How can a binder grip helices that mix oily side chains with charged ones, next to a proline-rich tail? Burying the oily surface releases water, but burying a charge without a partner costs energy. This is the problem that a DUF2887 domain-containing protein from Gongylonema pulchrum poses for a nanobody.

Target sequence: MEDLAEKIRKDTQSTTALTAQEKSALQKMEDIGKNSGLTVRQQVDQVKAIFNALSETEQQKIRDFLRSELPPRPSPPPQ

Starting nanobody: QVQLVESGGALVQPGGSLRLSCAASGFNFSFSAMRWYRQAPGKEREWVAGMLLFEIPISYEDSVKGRFTISRDDARNTVYLQMNSLKPEDTAVYYCNVFIRGNYWGQGTQVTVSS

Backbone model:
Amino acid sequence: MEDLAEKIRKDTQSTTALTAQEKSALQKMEDIGKNSGLTVRQQVDQVKAIFNALSETEQQKIRDFLRSELPPRPSPPPQ
Amino acid sequence: QVQLVESGGALVQPGGSLRLSCAASGFNFSFSAMRWYRQAPGKEREWVAGMLLFEIPISYEDSVKGRFTISRDDARNTVYLQMNSLKPEDTAVYYCNVFIRGNYWGQGTQVTVSS
């Protein structure tokens, strides 16, 4: 199984669905998420600050990209 | 190792409220997608609410919008599902889910809304 963080980093680099500005913002968000010197709250707040500074169109494109990185409907665990 | 433990399920009357908790550990919270699912007797599991990576965006299944709220307490590594205006059709086992290297599930917590 591929780590979700690694999958997203790789796909951010290769995608044609995002502009250079959108990729740069998303890469900064990814770097913050890996920064072990930050608390989870600090990571979330800093990522949200980057995201909220983008236009609505840019935000929606990043939202759609991140949603596509997740499976749409996981199976329930075995009983 | 990833561990998810749901709690808070109970018997409630229609129109009542209940808050479910999912205590989580063993993963990077920022790169995780945290979700709530439910399964009623004899029905397929259905998605209820979710937080995408970095908590962007929060989303809900149409039948629960305006009634249910997902939230996170980062200090406690806990995800909540606040359920208001409960209806008999909300009766189900509620499961917490996280996706990282695959799907991880809690054992579920029973919510019963009696008419």

All structures and outcomes here are computed predictions, plausible but untested by experiment. Residues are numbered sequentially along each chain, without an antibody numbering scheme. Each trial mutates the reference, meaning the best nanobody so far, and only an improvement replaces it.

What is the expected binding outcome of Ile56Asn, in the binder's CDR2 loop?

Prediction: Probably diminished binding. Ile56 rests against target Phe51, whereas the asparagine variant cannot be placed reliably on the target. A polar amide is presumably a poor partner for that aromatic ring.

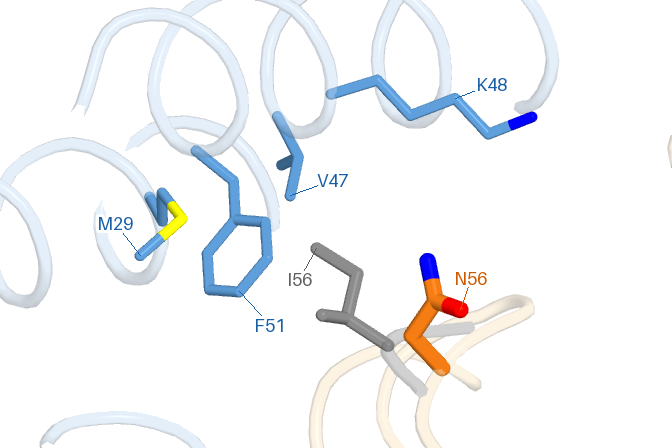
Ile56Asn, with the old side chain gray, the new one orange, and target Met29, Val47, Lys48 and Phe51 blue. Only one of the repeated predictions is pictured each time, with dashes for its possible hydrogen bonds; the text counts only contacts that most of the models share.

Is the Pro57Ile variant, also in CDR2, an improvement over the reference?

Prediction: No, it is on par. Isoleucine keeps proline's contact with target Arg63 and adds Leu66. However, binder Ser30 loses its hydrogen bond to target Gln43, and binder Ala33 leaves target Leu70, perhaps cancelling the gain.

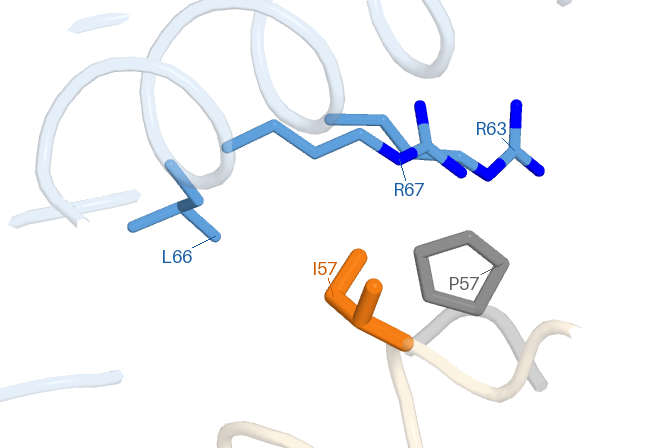
Pro57Ile beside target Arg63, Leu66 and Arg67.

Which direction does the predicted affinity move with Phe99Tyr and Ile100Thr, in CDR3?

Prediction: Upward, and both mutations enter the reference. Tyr99 retains target Leu4 and Pro71 and also reaches Leu70, while binder Arg35 meets target Arg73. These gains apparently outweigh the loss of position 100's backbone hydrogen bond to target Leu4 and binder Arg101's salt bridge to target Asp3. Neither mutation can be credited alone.

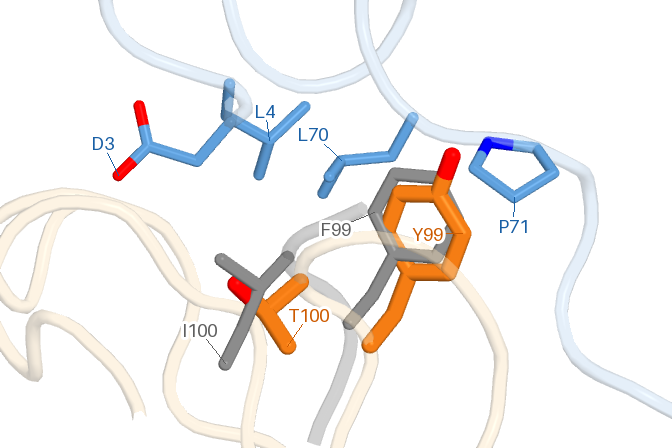
Phe99Tyr and Ile100Thr with target Asp3, Leu4, Leu70 and Pro71.

What is the expected outcome of Ile56Asn on this new reference?

Prediction: Probably diminished binding. Asn56 gives up target Phe51 and finds no lasting partner. Binder Phe31 also trades target Gly33 and Lys34 for Met29, suggesting that the disturbance spreads beyond CDR2.

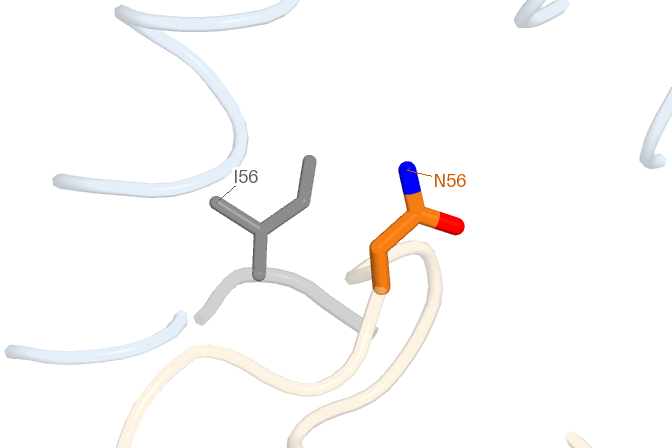
Ile56Asn, with the old binder overlaid on the new pose and no target residue near enough to draw.

Does Arg35Pro, in CDR1, improve on the reference?

Prediction: No, it is a step backward. Arg35 lies against target Arg73, but with proline no dependable binding arrangement emerges. Proline restricts the backbone and removes its amide hydrogen, which may distort the nanobody here.

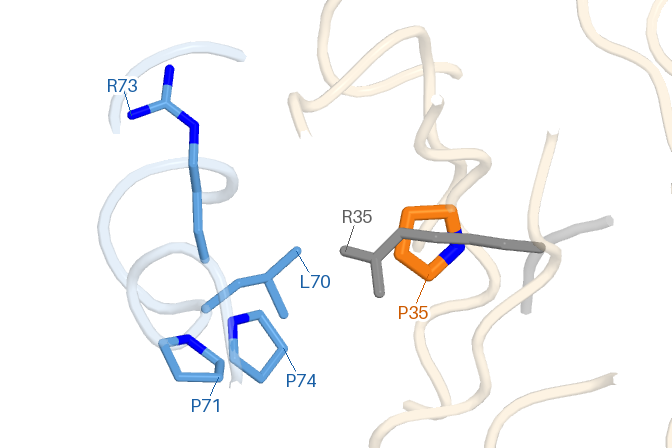
Arg35Pro near target Leu70, Pro71, Arg73 and Pro74.

Which way does the computed affinity move when Pro57Ile is tried on the current reference?

Prediction: Upward, and the mutation is kept. Here proline only grazes target Arg67, while isoleucine lies against both Arg63 and Arg67, plausibly using their hydrocarbon stems. New hydrogen bonds join binder Ile56's backbone to target Arg63, binder Asn28 to target Gly33's backbone, and binder Gln39 to target Gln79. A previously neutral mutation can thus help in another background.

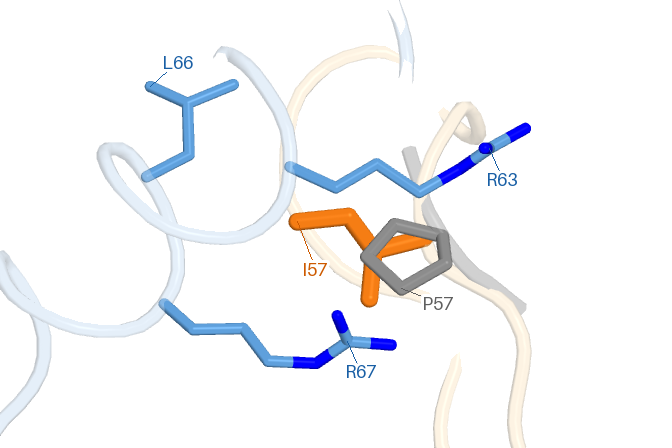
Pro57Ile with target Arg63, Leu66 and Arg67.

What binding outcome is expected from Ala33Gly, in CDR1?

Prediction: Probably weaker binding. Alanine's methyl group touches target Leu70, and glycine holds no stable contact. Binder Tyr37 also loses target Pro74. The missing methyl and a looser backbone could both contribute.

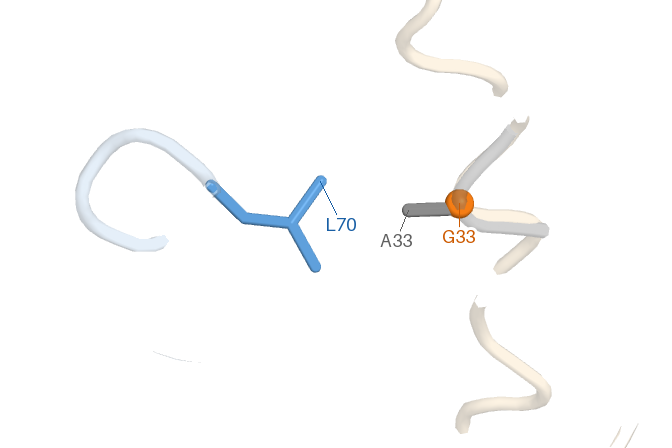
Ala33Gly beside target Leu70.

Is the variant combining Ser32Val in CDR1 with Ile56Met an improvement?

Prediction: No, it is a setback. Position 32 only brushes target Leu4 either way. Met56 keeps target Phe51 and gains Lys48, but loses Leu66 and the backbone hydrogen bond to Arg63. Flexible methionine may fit less snugly than isoleucine, though this trial cannot separate the mutations.

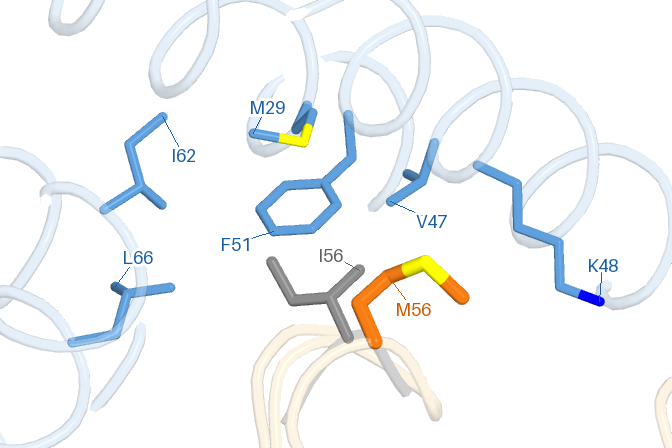
Ile56Met among target Met29, Val47, Lys48, Phe51, Ile62 and Leu66.

Which direction does the modelled affinity take with Ser30Leu, in CDR1?

Prediction: Upward, so Leu30 joins the reference. Serine's hydrogen bond to target Gln43 gives way to leucine nestling against Gly33 and Gln43. Covering this surface may be worth more than a hydrogen bond that water can also supply.

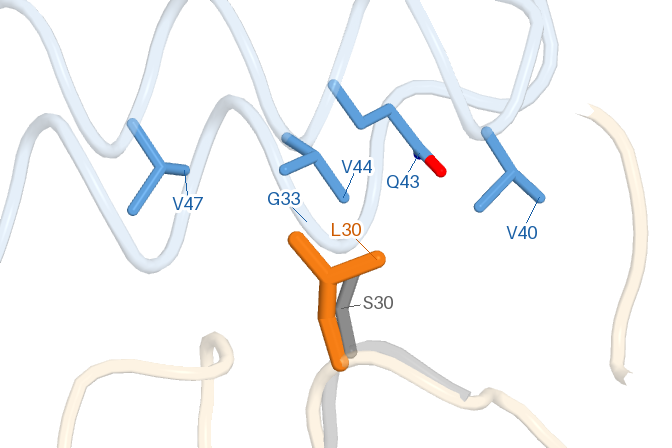
Ser30Leu with target Gly33, Val40, Gln43, Val44 and Val47.

What is the expected outcome of Ile57Gln together with Asn103Trp, in CDR3?

Prediction: Probably unchanged binding, so neither is kept. Gln57 stays against target Arg63 and hydrogen-bonds to Arg67, but loses the Leu66 contact that isoleucine now makes. Trp103 adds target Pro71 to Pro74, while binder Arg35 comes close to the like charge of target Arg73. Gains and losses may balance.

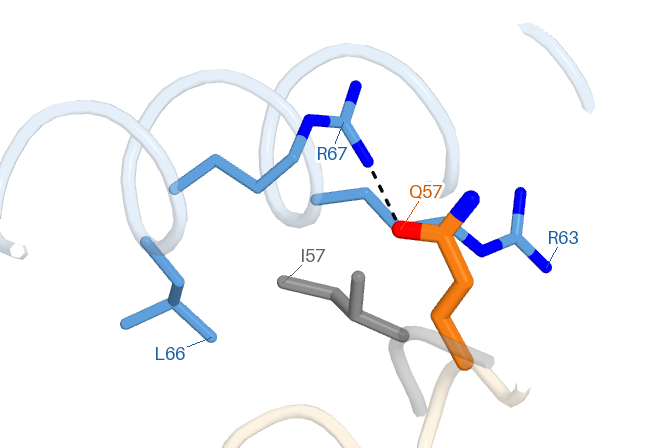
Ile57Gln beside target Arg63, Leu66 and Arg67.

Is the Leu30Ile variant an improvement over the reference?

Prediction: No, it is a large step backward. Both isomers touch target Gly33 and Gln43, so the local contacts do not explain it. Branching nearer the backbone may nudge the loops, since binder Leu53 exchanges target Leu4 and Ile8 for Val47.

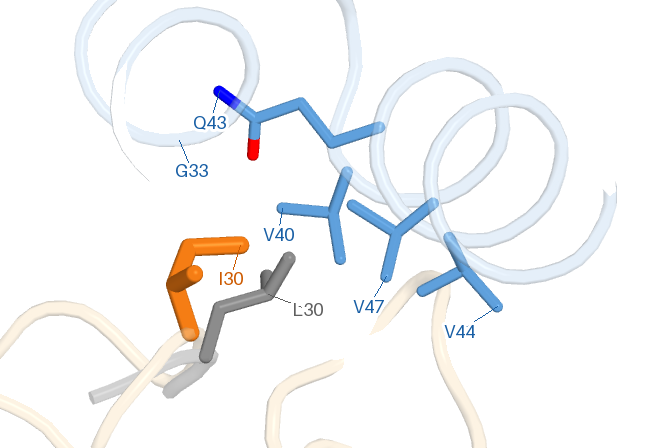
Leu30Ile with target Gly33, Val40, Gln43, Val44 and Val47.

Where does the predicted affinity go with Ile56Asn, now that the binder carries Leu30 and Ile57?

Prediction: Sharply downward. Ile56 touches target Phe51 and Leu66, and its backbone hydrogen-bonds to Arg63. Asparagine sustains none of this, so improvements elsewhere apparently cannot replace this hydrophobic anchor.

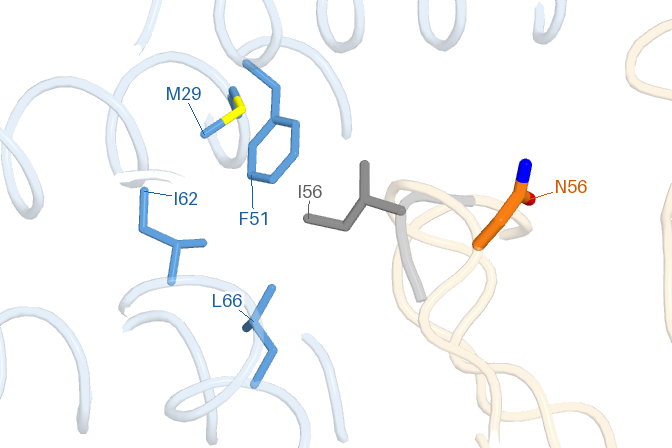
Ile56Asn near target Met29, Phe51, Ile62 and Leu66.

What binding outcome is expected from Arg35Asp with Ile56Gln?

Prediction: Probably greatly diminished binding. Asp35 forms a salt bridge with target Arg73, and Gln56 keeps target Phe51 and the backbone bond to Arg63 while losing Leu66. Placing an amide among oily residues may cost more than the bridge returns, although either mutation could be responsible.

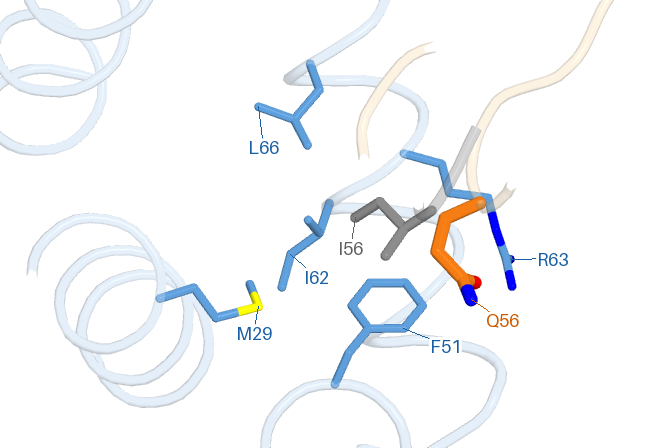
Ile56Gln among target Met29, Phe51, Ile62, Arg63 and Leu66.

Does Arg35His improve on the reference?

Prediction: No, it is about level, and arginine stays. Histidine leans on target Arg73 as arginine does, suggesting that this contact does not require a long, positively charged side chain.

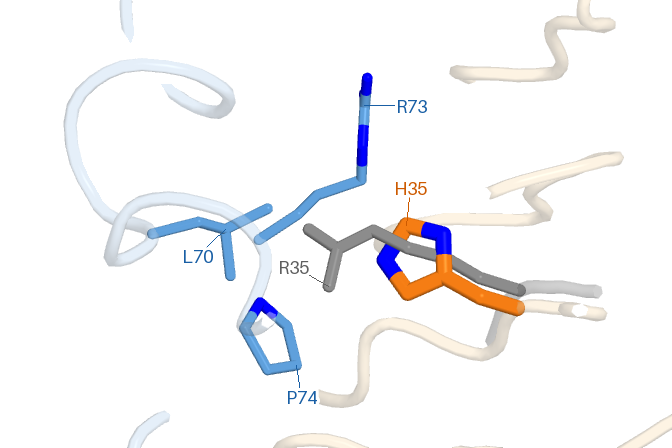
Arg35His with target Leu70, Arg73 and Pro74.

Which direction does the computed affinity move with Phe31Trp, in CDR1?

Prediction: Steeply downward. Phenylalanine fits among target Ala5, Glu30, Gly33 and Lys34. Tryptophan reaches Ile8 but leaves Gly33 and Lys34, and binder Asn28 loses its hydrogen bond to the target backbone. The larger ring probably cannot sit in the same space.

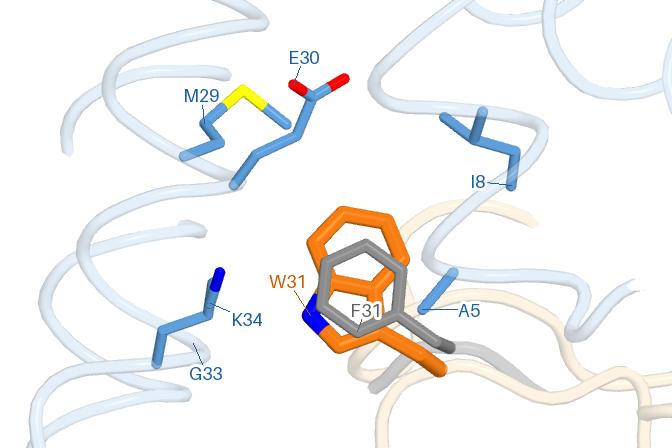
Phe31Trp among target Ala5, Ile8, Met29, Glu30, Gly33 and Lys34.

What is the expected binding outcome of Thr100Leu, in CDR3?

Prediction: Probably much weaker binding. In this reference Thr100 makes a backbone hydrogen bond with target Leu4, and leucine preserves it. Yet the nanobody shifts: its Leu30 leaves target Gln43, and its Phe31 leaves target Gly33 and Lys34. Leucine lacks the branch near the backbone that threonine and the original isoleucine share, which might alter how the loop sits.

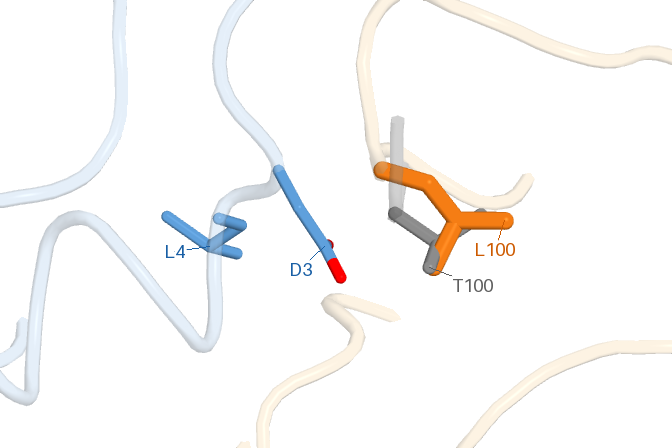
Thr100Leu beside target Asp3 and Leu4.

The best design overall carries Ser30Leu, Pro57Ile, Phe99Tyr and Ile100Thr. It is predicted to bind far better than the starting nanobody, and its interface is modelled with confidence.

Final nanobody: QVQLVESGGALVQPGGSLRLSCAASGFNFLFSAMRWYRQAPGKEREWVAGMLLFEIIISYEDSVKGRFTISRDDARNTVYLQMNSLKPEDTAVYYCNVYTRGNYWGQGTQVTVSS

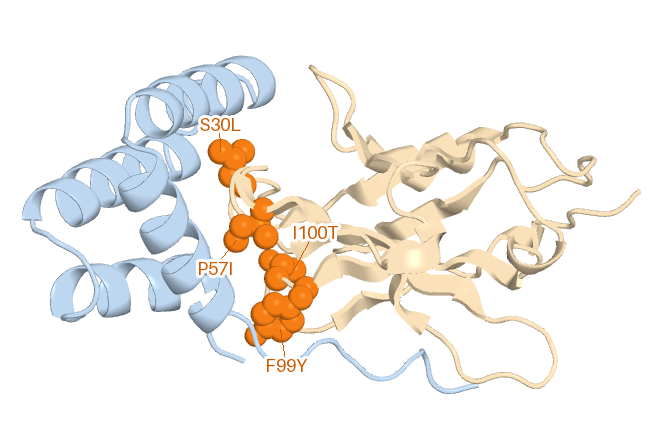
The final complex, with the target pale blue, the binder pale orange, and side chains that differ from the start as orange spheres.

What, then, does this target want from a binder? The predictions favor closely fitted hydrophobic side chains along its helices. In CDR2, that means Ile56 against target Phe51 and Leu66, and Ile57 along target Arg63 and Arg67. In CDR1, it means Leu30 and Phe31 around target Gly33, and Ala33 against target Leu70, while position 35 accepts arginine or histidine. In CDR3, Tyr99 and Thr100 are favored as a pair beside target Leu4.

Other binder residues contribute contacts that no trial tests directly. Leu53 and Phe54 cover more helical surface, Glu55 and Arg101 pair with target Lys48 and Asp3 respectively, and Tyr37 and Trp105 meet the target's prolines.

The predictions argue against polar amides at binder position 56, glycine at 33 and proline at 35, and a new salt bridge is no guarantee of progress. Nor is hydrophobicity enough: isoleucine at 30, tryptophan at 31 and leucine at 100 are all expected to weaken binding greatly, so shape appears to matter as much as oiliness.